# Fitting a minibinder to an EndoU nuclease domain

This site mixes acidic and basic side chains with exposed loop backbone and small hydrophobic patches, so a binder must compensate for the water it strips from polar groups. The target is a bacterial EndoU nuclease domain-containing protein from Flavobacteriales, possibly just one domain of it.

Target: MFNIQWLRFEEWIYLGDKGQGGHFINRFLDVEEIVYPEGIYSLTQVPDDVPFIARVTIKSLKGEAFPKMASSTMFPKNWNIKRIQEEIAYVYENTVAKGTNKRPRQASDIFDKYDGISSSGFKIRIEVNDFGDIMNAYPIL

Starting binder, 91 residues: QRRFTPAERRQIRQMLEQFEELLDLYEQVRERRADDDGDDSDYDDEDEQFLRQEASDARDQLFDYGGRYFSPSQRRRYDQLSRRFDELVRR

Structure prediction before any mutation:
Amino acid sequence: MFNIQWLRFEEWIYLGDKGQGGHFINRFLDVEEIVYPEGIYSLTQVPDDVPFIARVTIKSLKGEAFPKMASSTMFPKNWNIKRIQEEIAYVYENTVAKGTNKRPRQASDIFDKYDGISSSGFKIRIEVNDFGDIMNAYPIL
Amino acid sequence: QRRFTPAERRQIRQMLEQFEELLDLYEQVRERRADDDGDDSDYDDEDEQFLRQEASDARDQLFDYGGRYFSPSQRRRYDQLSRRFDELVRR
Repeated sequence: MFNIQWLRFEEWIYLGDKGQGGHFINRFLDVEEIVYPEGIYSLTQVPDDVPFIARVTIKSLKGEAFPKMASSTMFPKNWNIKRIQEEIAYVYENTVAKGTNKRPRQASDIFDKYDGISSSGFKIRIEVNDFGDIMNAYPIL
Repeated sequence: QRRFTPAERRQIRQMLEQFEELLDLYEQVRERRADDDGDDSDYDDEDEQFLRQEASDARDQLFDYGGRYFSPSQRRRYDQLSRRFDELVRR
């Protein structure tokens, strides 16, 4: 039941082959614009402990650039990978594992989506496949 | 009771434009796949999956960020784009 599988973790956290993912602001992303909070022009001005919205270009390990057209919501700058995984697991245990807070599925949805409150007070959406494996996770602002 | 600031309204417009652009690209990939059952189907599958994921993300972020406070015209455009997306997936 609580056997969480982390499929495609590197793609939705760091970098996908085609530029998908990118919810962890770190050394593999070039920030084109800070969309939220309003009035912030550079990544260094974003507070360290809040989620934020940015438009980014994702670079592959080979250095190929994949500019994302849609904005991405980012986990707080001061969250390392362990903290991100712990917070997602916390939300998973309180939503997916219990079958609660599932969003109604639309035809265009690829995965089932669950929304839960992190221990930090902001929402995280988790996307899962039919087996309950995590396919994506990101903050909701 | 709650109203968006001018900057927030500008962001909603930009997000609607981005969602529509992603749907335009997704449609182009779907039309290539419908016409081409050729040798590079795995590569076309990756492009389609990428654009579908990006469009889904854009739709969800747009609704989460501003869905309770869309103007009537923004709500109609959002609904139209969301319906178009569902129809493209069903093809």

All structures and binding outcomes here come from computation, not experiment. Each round edits the current lead, the best binder so far, and edits carry forward only when they produce a new lead.

## Round 1

Binder Q14, in helix 1, has no steady target contact. What does Q14->I do?

Prediction: Binding is essentially unchanged. Isoleucine also finds no steady partner, which probably explains the indifference.

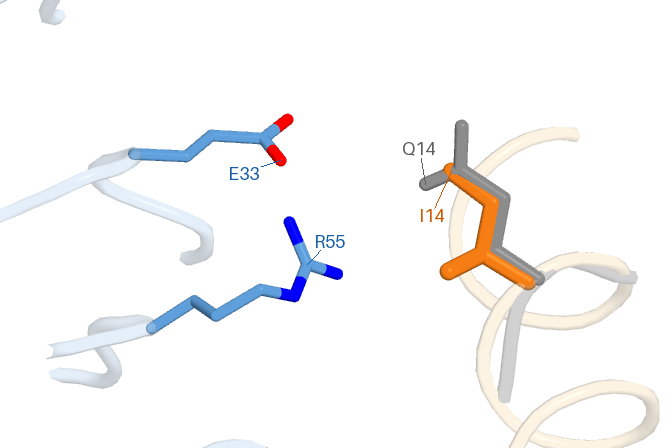
Q14->I near target E33 and R55, with the old side chain gray, the new one orange and target residues blue. Only one of the repeated predictions is pictured each time, with dashes for its possible hydrogen bonds; the discussion ignores those that don't recur across predictions.

## Round 2

In helix 2, binder R52 hydrogen-bonds to the target's S108 and D109 backbone and, like Q53, touches target I110. In helix 3, D86 contacts target A107 and S108. What follows from R52->Q, Q53->K and D86->N?

Prediction: Predicted binding is improved, giving a new lead. Q52 loses the D109 bond, but K53 gains a salt bridge to target E127 and N86 a hydrogen bond to target Q106. Better polar pairing may help, though no edit is isolated.

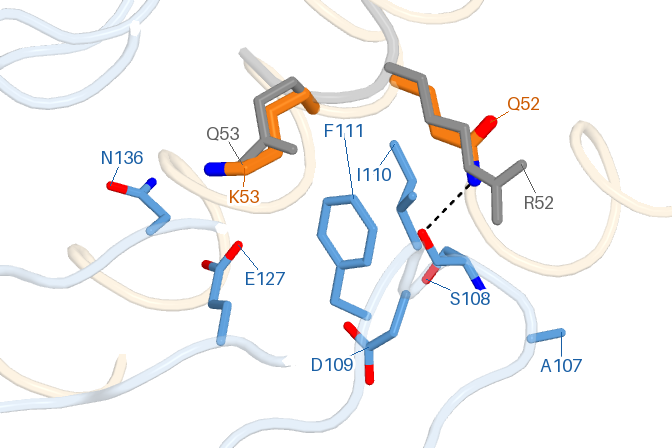
R52->Q and Q53->K beside target S108, I110 and E127.

## Round 3

Binder L25 grazes target M69, while R59 bonds to target S108 and D109. How do L25->D and R59->W fare?

Prediction: Predicted binding is greatly reduced, and no reliable pose emerges. Losing arginine's salt bridge or placing a charge beside methionine could be responsible.

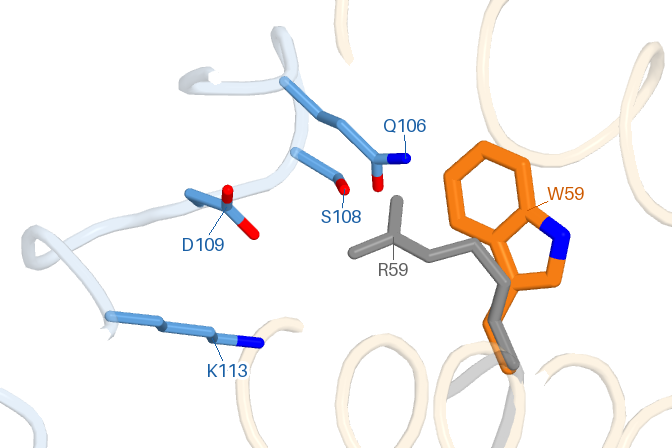
R59->W near target S108 and D109.

## Round 4

Binder D47 lightly touches target K18. What about D47->L?

Prediction: The edit reduces predicted binding. Leucine makes no steady contact, and the acid may have supplied a loose attraction to lysine.

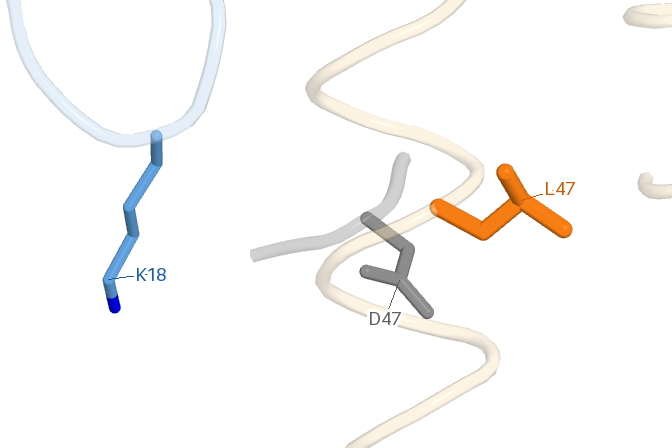
D47->L near target K18.

## Round 5

Binder A58 brushes target A70, Q61 bonds to the target's S71 backbone, and D64 pairs with target R125. What do A58->R, Q61->L and D64->E bring?

Prediction: Predicted binding is sharply reduced. The binder cannot be placed with confidence, so crowding by the longer arginine and glutamate is only a guess.

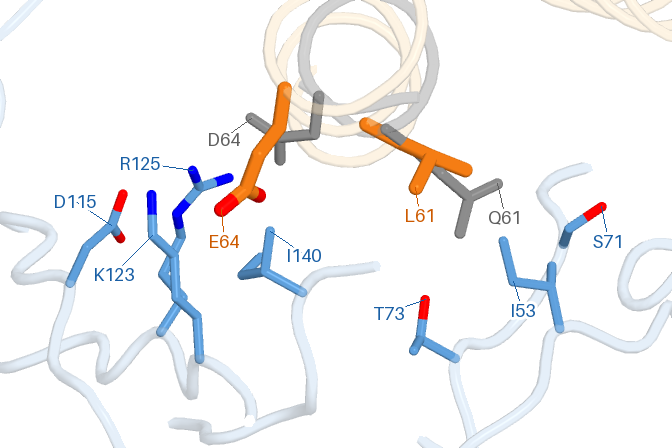
D64->E and Q61->L, laid onto the earlier pose, near target S71 and R125.

## Round 6

In helix 2, Q49 skims target I110, and Y65 skims target Y36, E38 and L141. What happens with Q49->Y and Y65->F?

Prediction: The pair improves predicted binding and is kept. Y49 rests against I110 and F65 against Y36, suggesting that one or both rings bury more nonpolar surface.

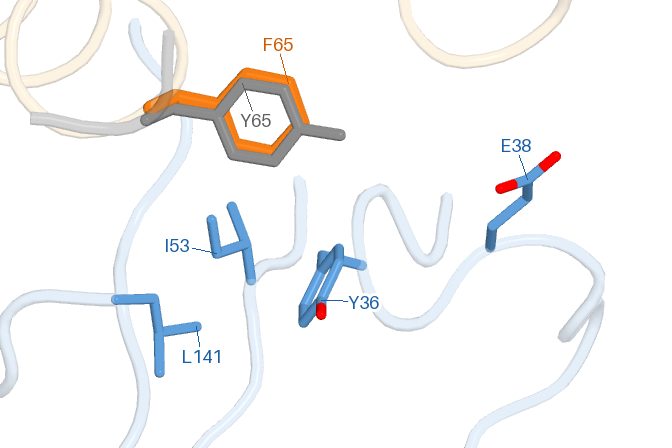
Y65->F near target Y36 and I53.

## Round 7

Binder F85, in helix 3, lies against target S108. Does F85->L matter?

Prediction: Predicted binding is reduced. Leucine still touches S108, but contacts shift elsewhere, and binder D60 loses its salt bridge to target R125. The larger ring may help position the helices.

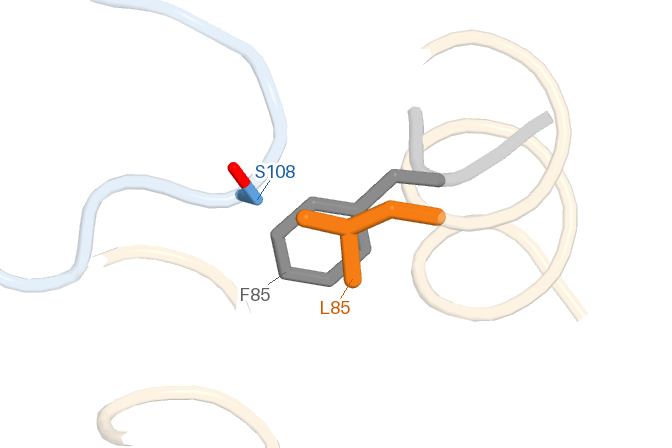
F85->L beside target S108.

## Round 8

Binder Q14 has no steady partner, F50 covers target K18 and Q20, and V89 meets target S108. What comes of Q14->I, F50->N and V89->A?

Prediction: Predicted binding is improved, and all three carry forward. N50 still meets Q20, and A89 still meets S108. Since Q14->I was neutral alone, the likelier explanation is that a smaller residue at 50 or 89 suits these polar loops.

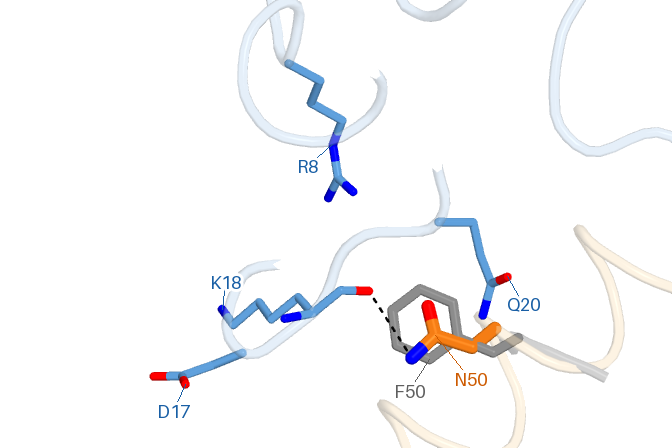
F50->N near target K18 and Q20.

## Round 9

Binder Q61, in helix 2, hydrogen-bonds to the target's S71 backbone. What does Q61->I change?

Prediction: With predicted binding improved, this becomes the current lead. Isoleucine gives up the bond and nestles against target I53, S71 and T73, where its branched hydrocarbon probably fits better than an amide. Binder T5, R10 and Q11 also gain polar contacts with target E38 or E33.

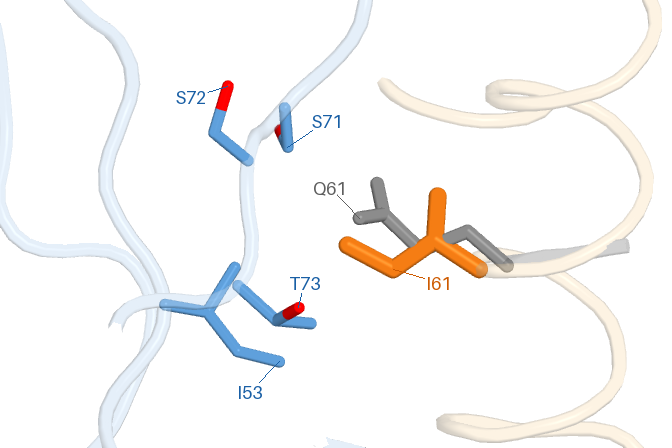
Q61->I among target I53, S71 and T73.

## Round 10

Binder M15 grazes target V35 and S71, F65 sits on target Y36 and I53, and F85 meets target S108. How about M15->Y, F65->V and F85->L?

Prediction: Together they greatly reduce predicted binding. Y15 reaches V35, but V65 loses Y36 and scarcely reaches I53. Lost aromatic packing may add to the cost of F85->L seen earlier.

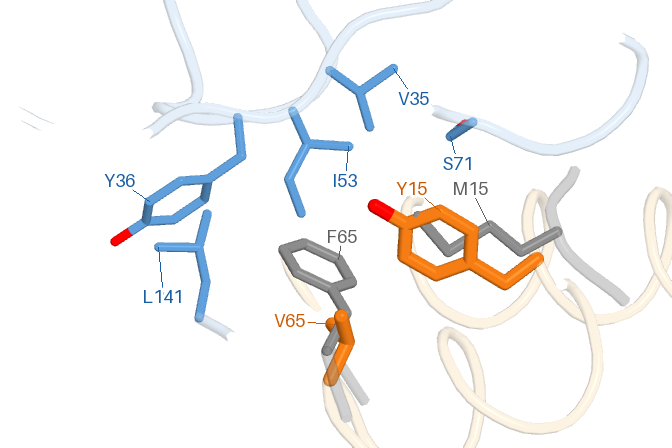
F65->V and M15->Y near target V35, Y36 and I53.

## Round 11

In helix 1, Q18 bonds to the backbone of target M69, and L22 leans on that residue. What results from Q18->Y and L22->V?

Prediction: Predicted binding is much reduced. Y18 touches target M69 and A70 without the hydrogen bond, and the shorter V22 loses steady contact. Either could loosen the hold on this loop.

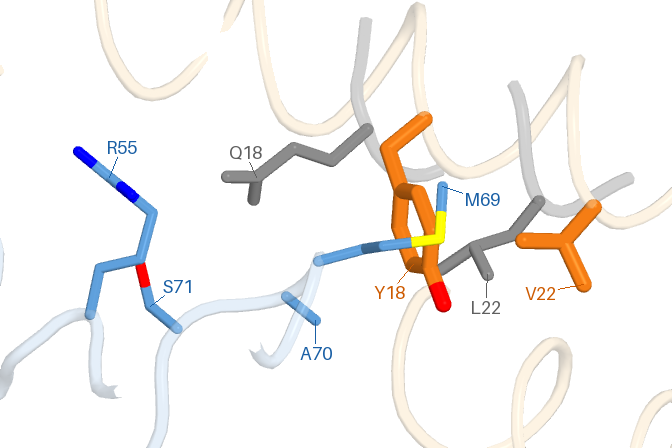
Q18->Y and L22->V around target M69 and A70.

## Round 12

Binder L25 touches target M69, E54 bonds to the target's M69 and A70 backbone, and R59 engages target Q106, S108 and D109. What do L25->M, E54->M and R59->P do?

Prediction: Predicted binding is severely reduced, with no dependable pose. Proline may disrupt helix 2, although the loss of arginine, shared with round 3, is also a suspect.

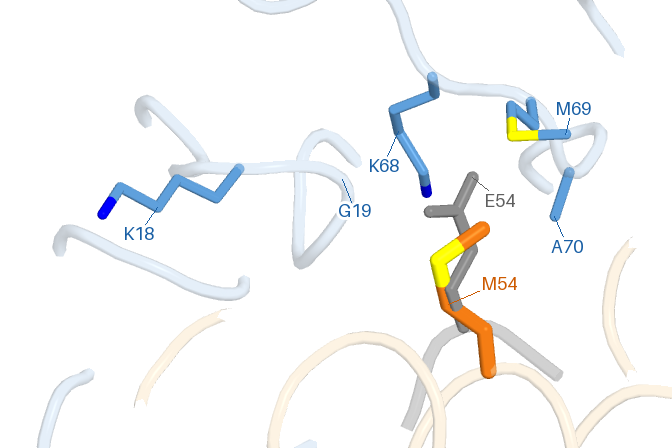
E54->M, laid onto the earlier pose, near target M69 and A70.

## Round 13

Binder Y49 hydrogen-bonds to target R8, K53 pairs with target E127, and both touch target Q20, I110 and F111. Binder D64 pairs with target R125. What follows from Y49->L, K53->V and D64->I?

Prediction: These edits strongly reduce predicted binding. Some packing survives, but the hydrogen bond and both salt bridges vanish. Hydrocarbon apparently cannot replace those polar links.

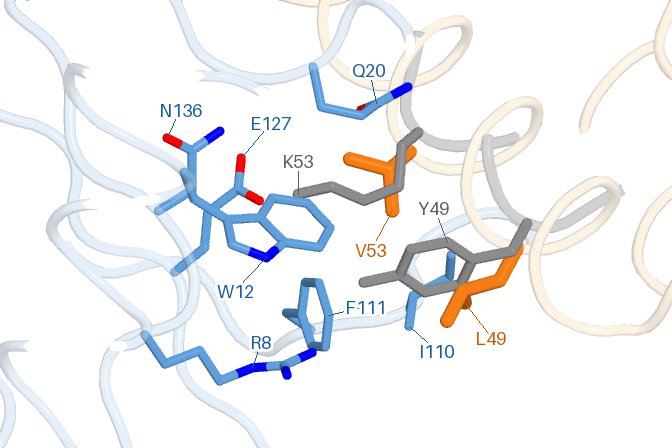
K53->V and Y49->L near target R8, I110 and E127.

## Round 14

Binder Q52 and A89 contact target S108, while I61 meets target I53, S71 and T73. How do Q52->H, I61->V and A89->L fare?

Prediction: Predicted binding is greatly reduced. H52 keeps glutamine's contacts and L89 adds target A107, but V61 loses I53 and only skims the others. Valine may be too short, though added bulk at 52 or 89 could contribute.

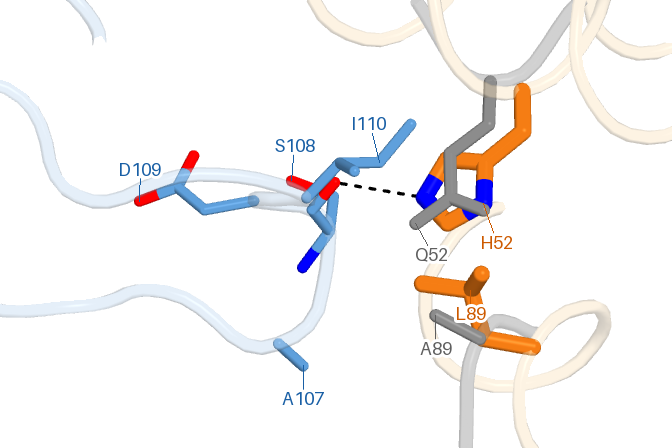
Q52->H and A89->L beside target A107, S108 and I110.

## Round 15

Binder F65 rests on target Y36 and I53. What is the effect of F65->D?

Prediction: This single edit sharply reduces predicted binding. Aspartate bonds to the target's L141 backbone but abandons both earlier partners. One hydrogen bond seems a poor exchange for hydrophobic burial.

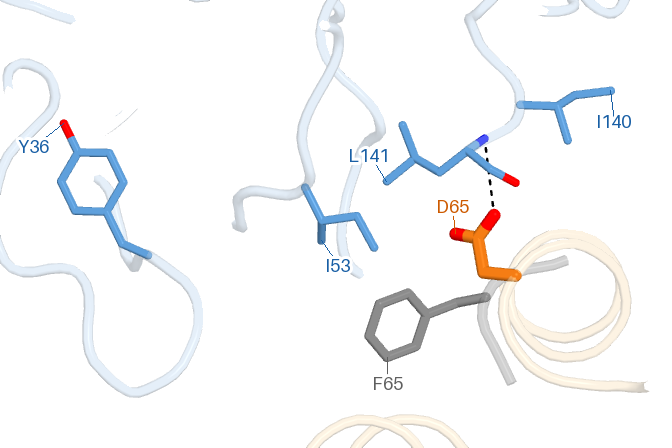
F65->D near target Y36, I53 and L141.

## Round 16

Binder E8 lies near the like-charged target E38, and D64 contacts target R125 and I140. What about E8->I and D64->N?

Prediction: Predicted binding is reduced. I8 touches E38 without repulsion, while neutral N64 keeps I140 but loses the salt bridge. That loss plausibly outweighs the relief.

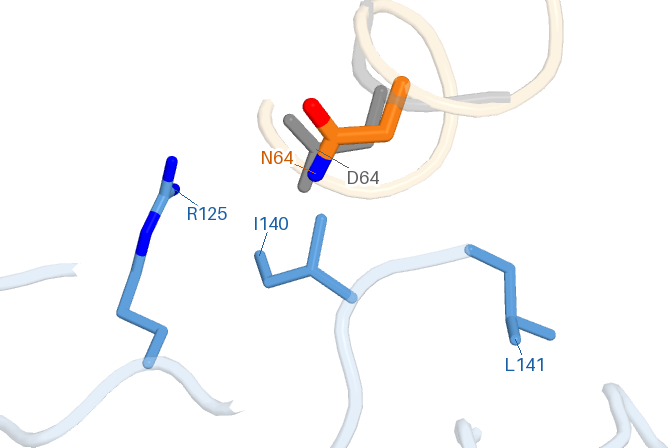
D64->N beside target R125 and I140.

## Round 17

Binder R10 pairs with target E33, E21 touches target M69, and N86 bonds to target Q106, A107 and S108. What happens with R10->Y, E21->Y and N86->Y?

Prediction: Predicted binding is heavily reduced. Y21 still touches M69, but Y10 loses the salt bridge and Y86 merely leans on A107. The missing polar bonds are the likely cause.

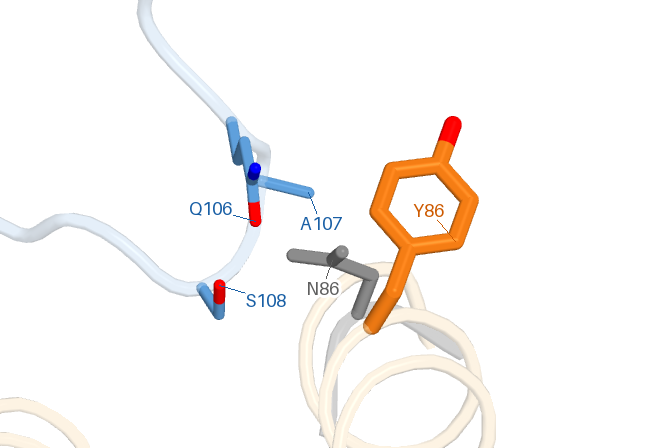
N86->Y near target Q106, A107 and S108.

## Round 18

Binder E46 pairs with target K18 near the acidic D17, E54 bonds to the target's M69 and A70 backbone, and S56 bonds to target K113. What comes of E46->A, E54->Q and S56->T?

Prediction: Predicted binding is about unchanged, so the current lead stays. Those bonds disappear, but Q54 bonds to the K18 backbone. This and the relieved repulsion from D17 may compensate.

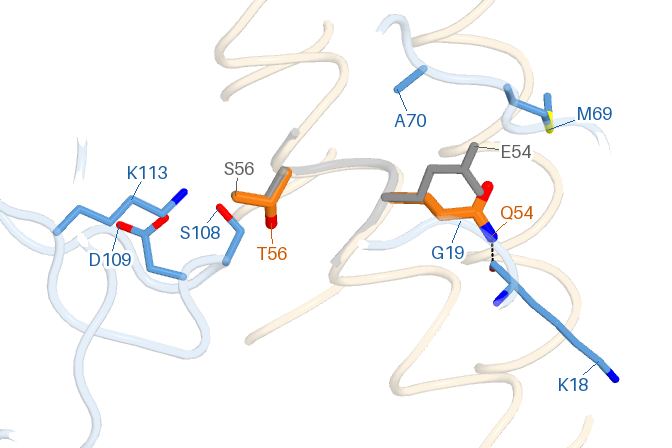
E54->Q and S56->T near target K18, M69 and K113.

## Round 19

Binder L22 touches target M69, Y49 bonds to target R8, and K53 pairs with target E127. What do L22->F, Y49->F and K53->H bring?

Prediction: Predicted binding is greatly reduced. F22 adds target A70, F49 lacks the hydroxyl for R8, and H53 offers E127 a hydrogen bond instead of a salt bridge. Weaker polar pairing or crowding at 22 could explain it.

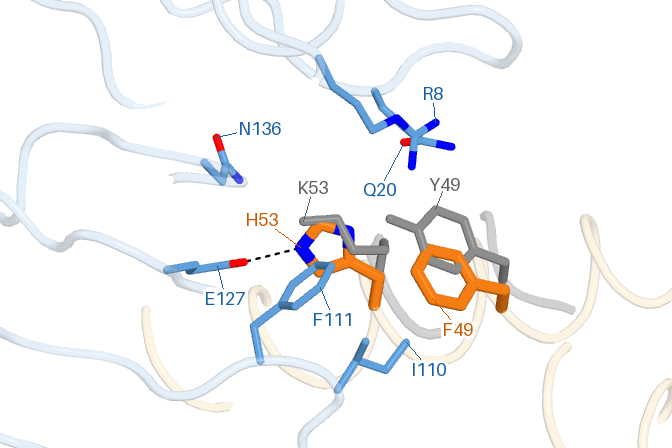
K53->H and Y49->F near target R8, F111 and E127.

## The final design and what the target wants

The best design is the lead from round 9, with predicted binding greatly improved over the start. It carries Q14->I, Q49->Y, F50->N, R52->Q, Q53->K, Q61->I, Y65->F, D86->N and V89->A.

Final binder: QRRFTPAERRQIRIMLEQFEELLDLYEQVRERRADDDGDDSDYDDEDEYNLQKEASDARDILFDFGGRYFSPSQRRRYDQLSRRFNELARR

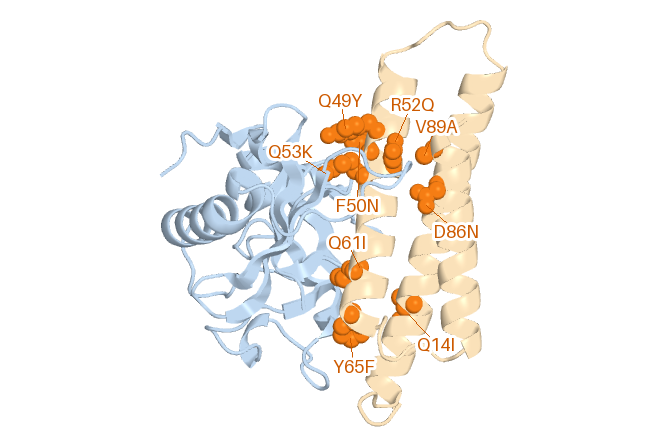
The final complex, with the target pale blue, the binder pale orange and changed side chains as orange spheres.

The predictions favor well-sized hydrophobic side chains surrounded by matched polar groups. Single edits give the clearest support: isoleucine at binder position 61 against target I53 and T73, phenylalanine at 65 against target Y36 and I53, phenylalanine at 85, and aspartate at 47.

Grouped edits suggest keeping binder K53, R59 and D64 charged, opposite target E127, D109 and R125 respectively. They also favor hydrogen-bonding side chains at binder Q18, Y49 and N86, and leucines at 22 and 25 around target M69. Binder D60 pairs with target R103, K113 and R125, but is untested.

The predictions argue against small or acidic residues at 65, proline within helix 2, and trading several polar bonds for hydrophobic bulk.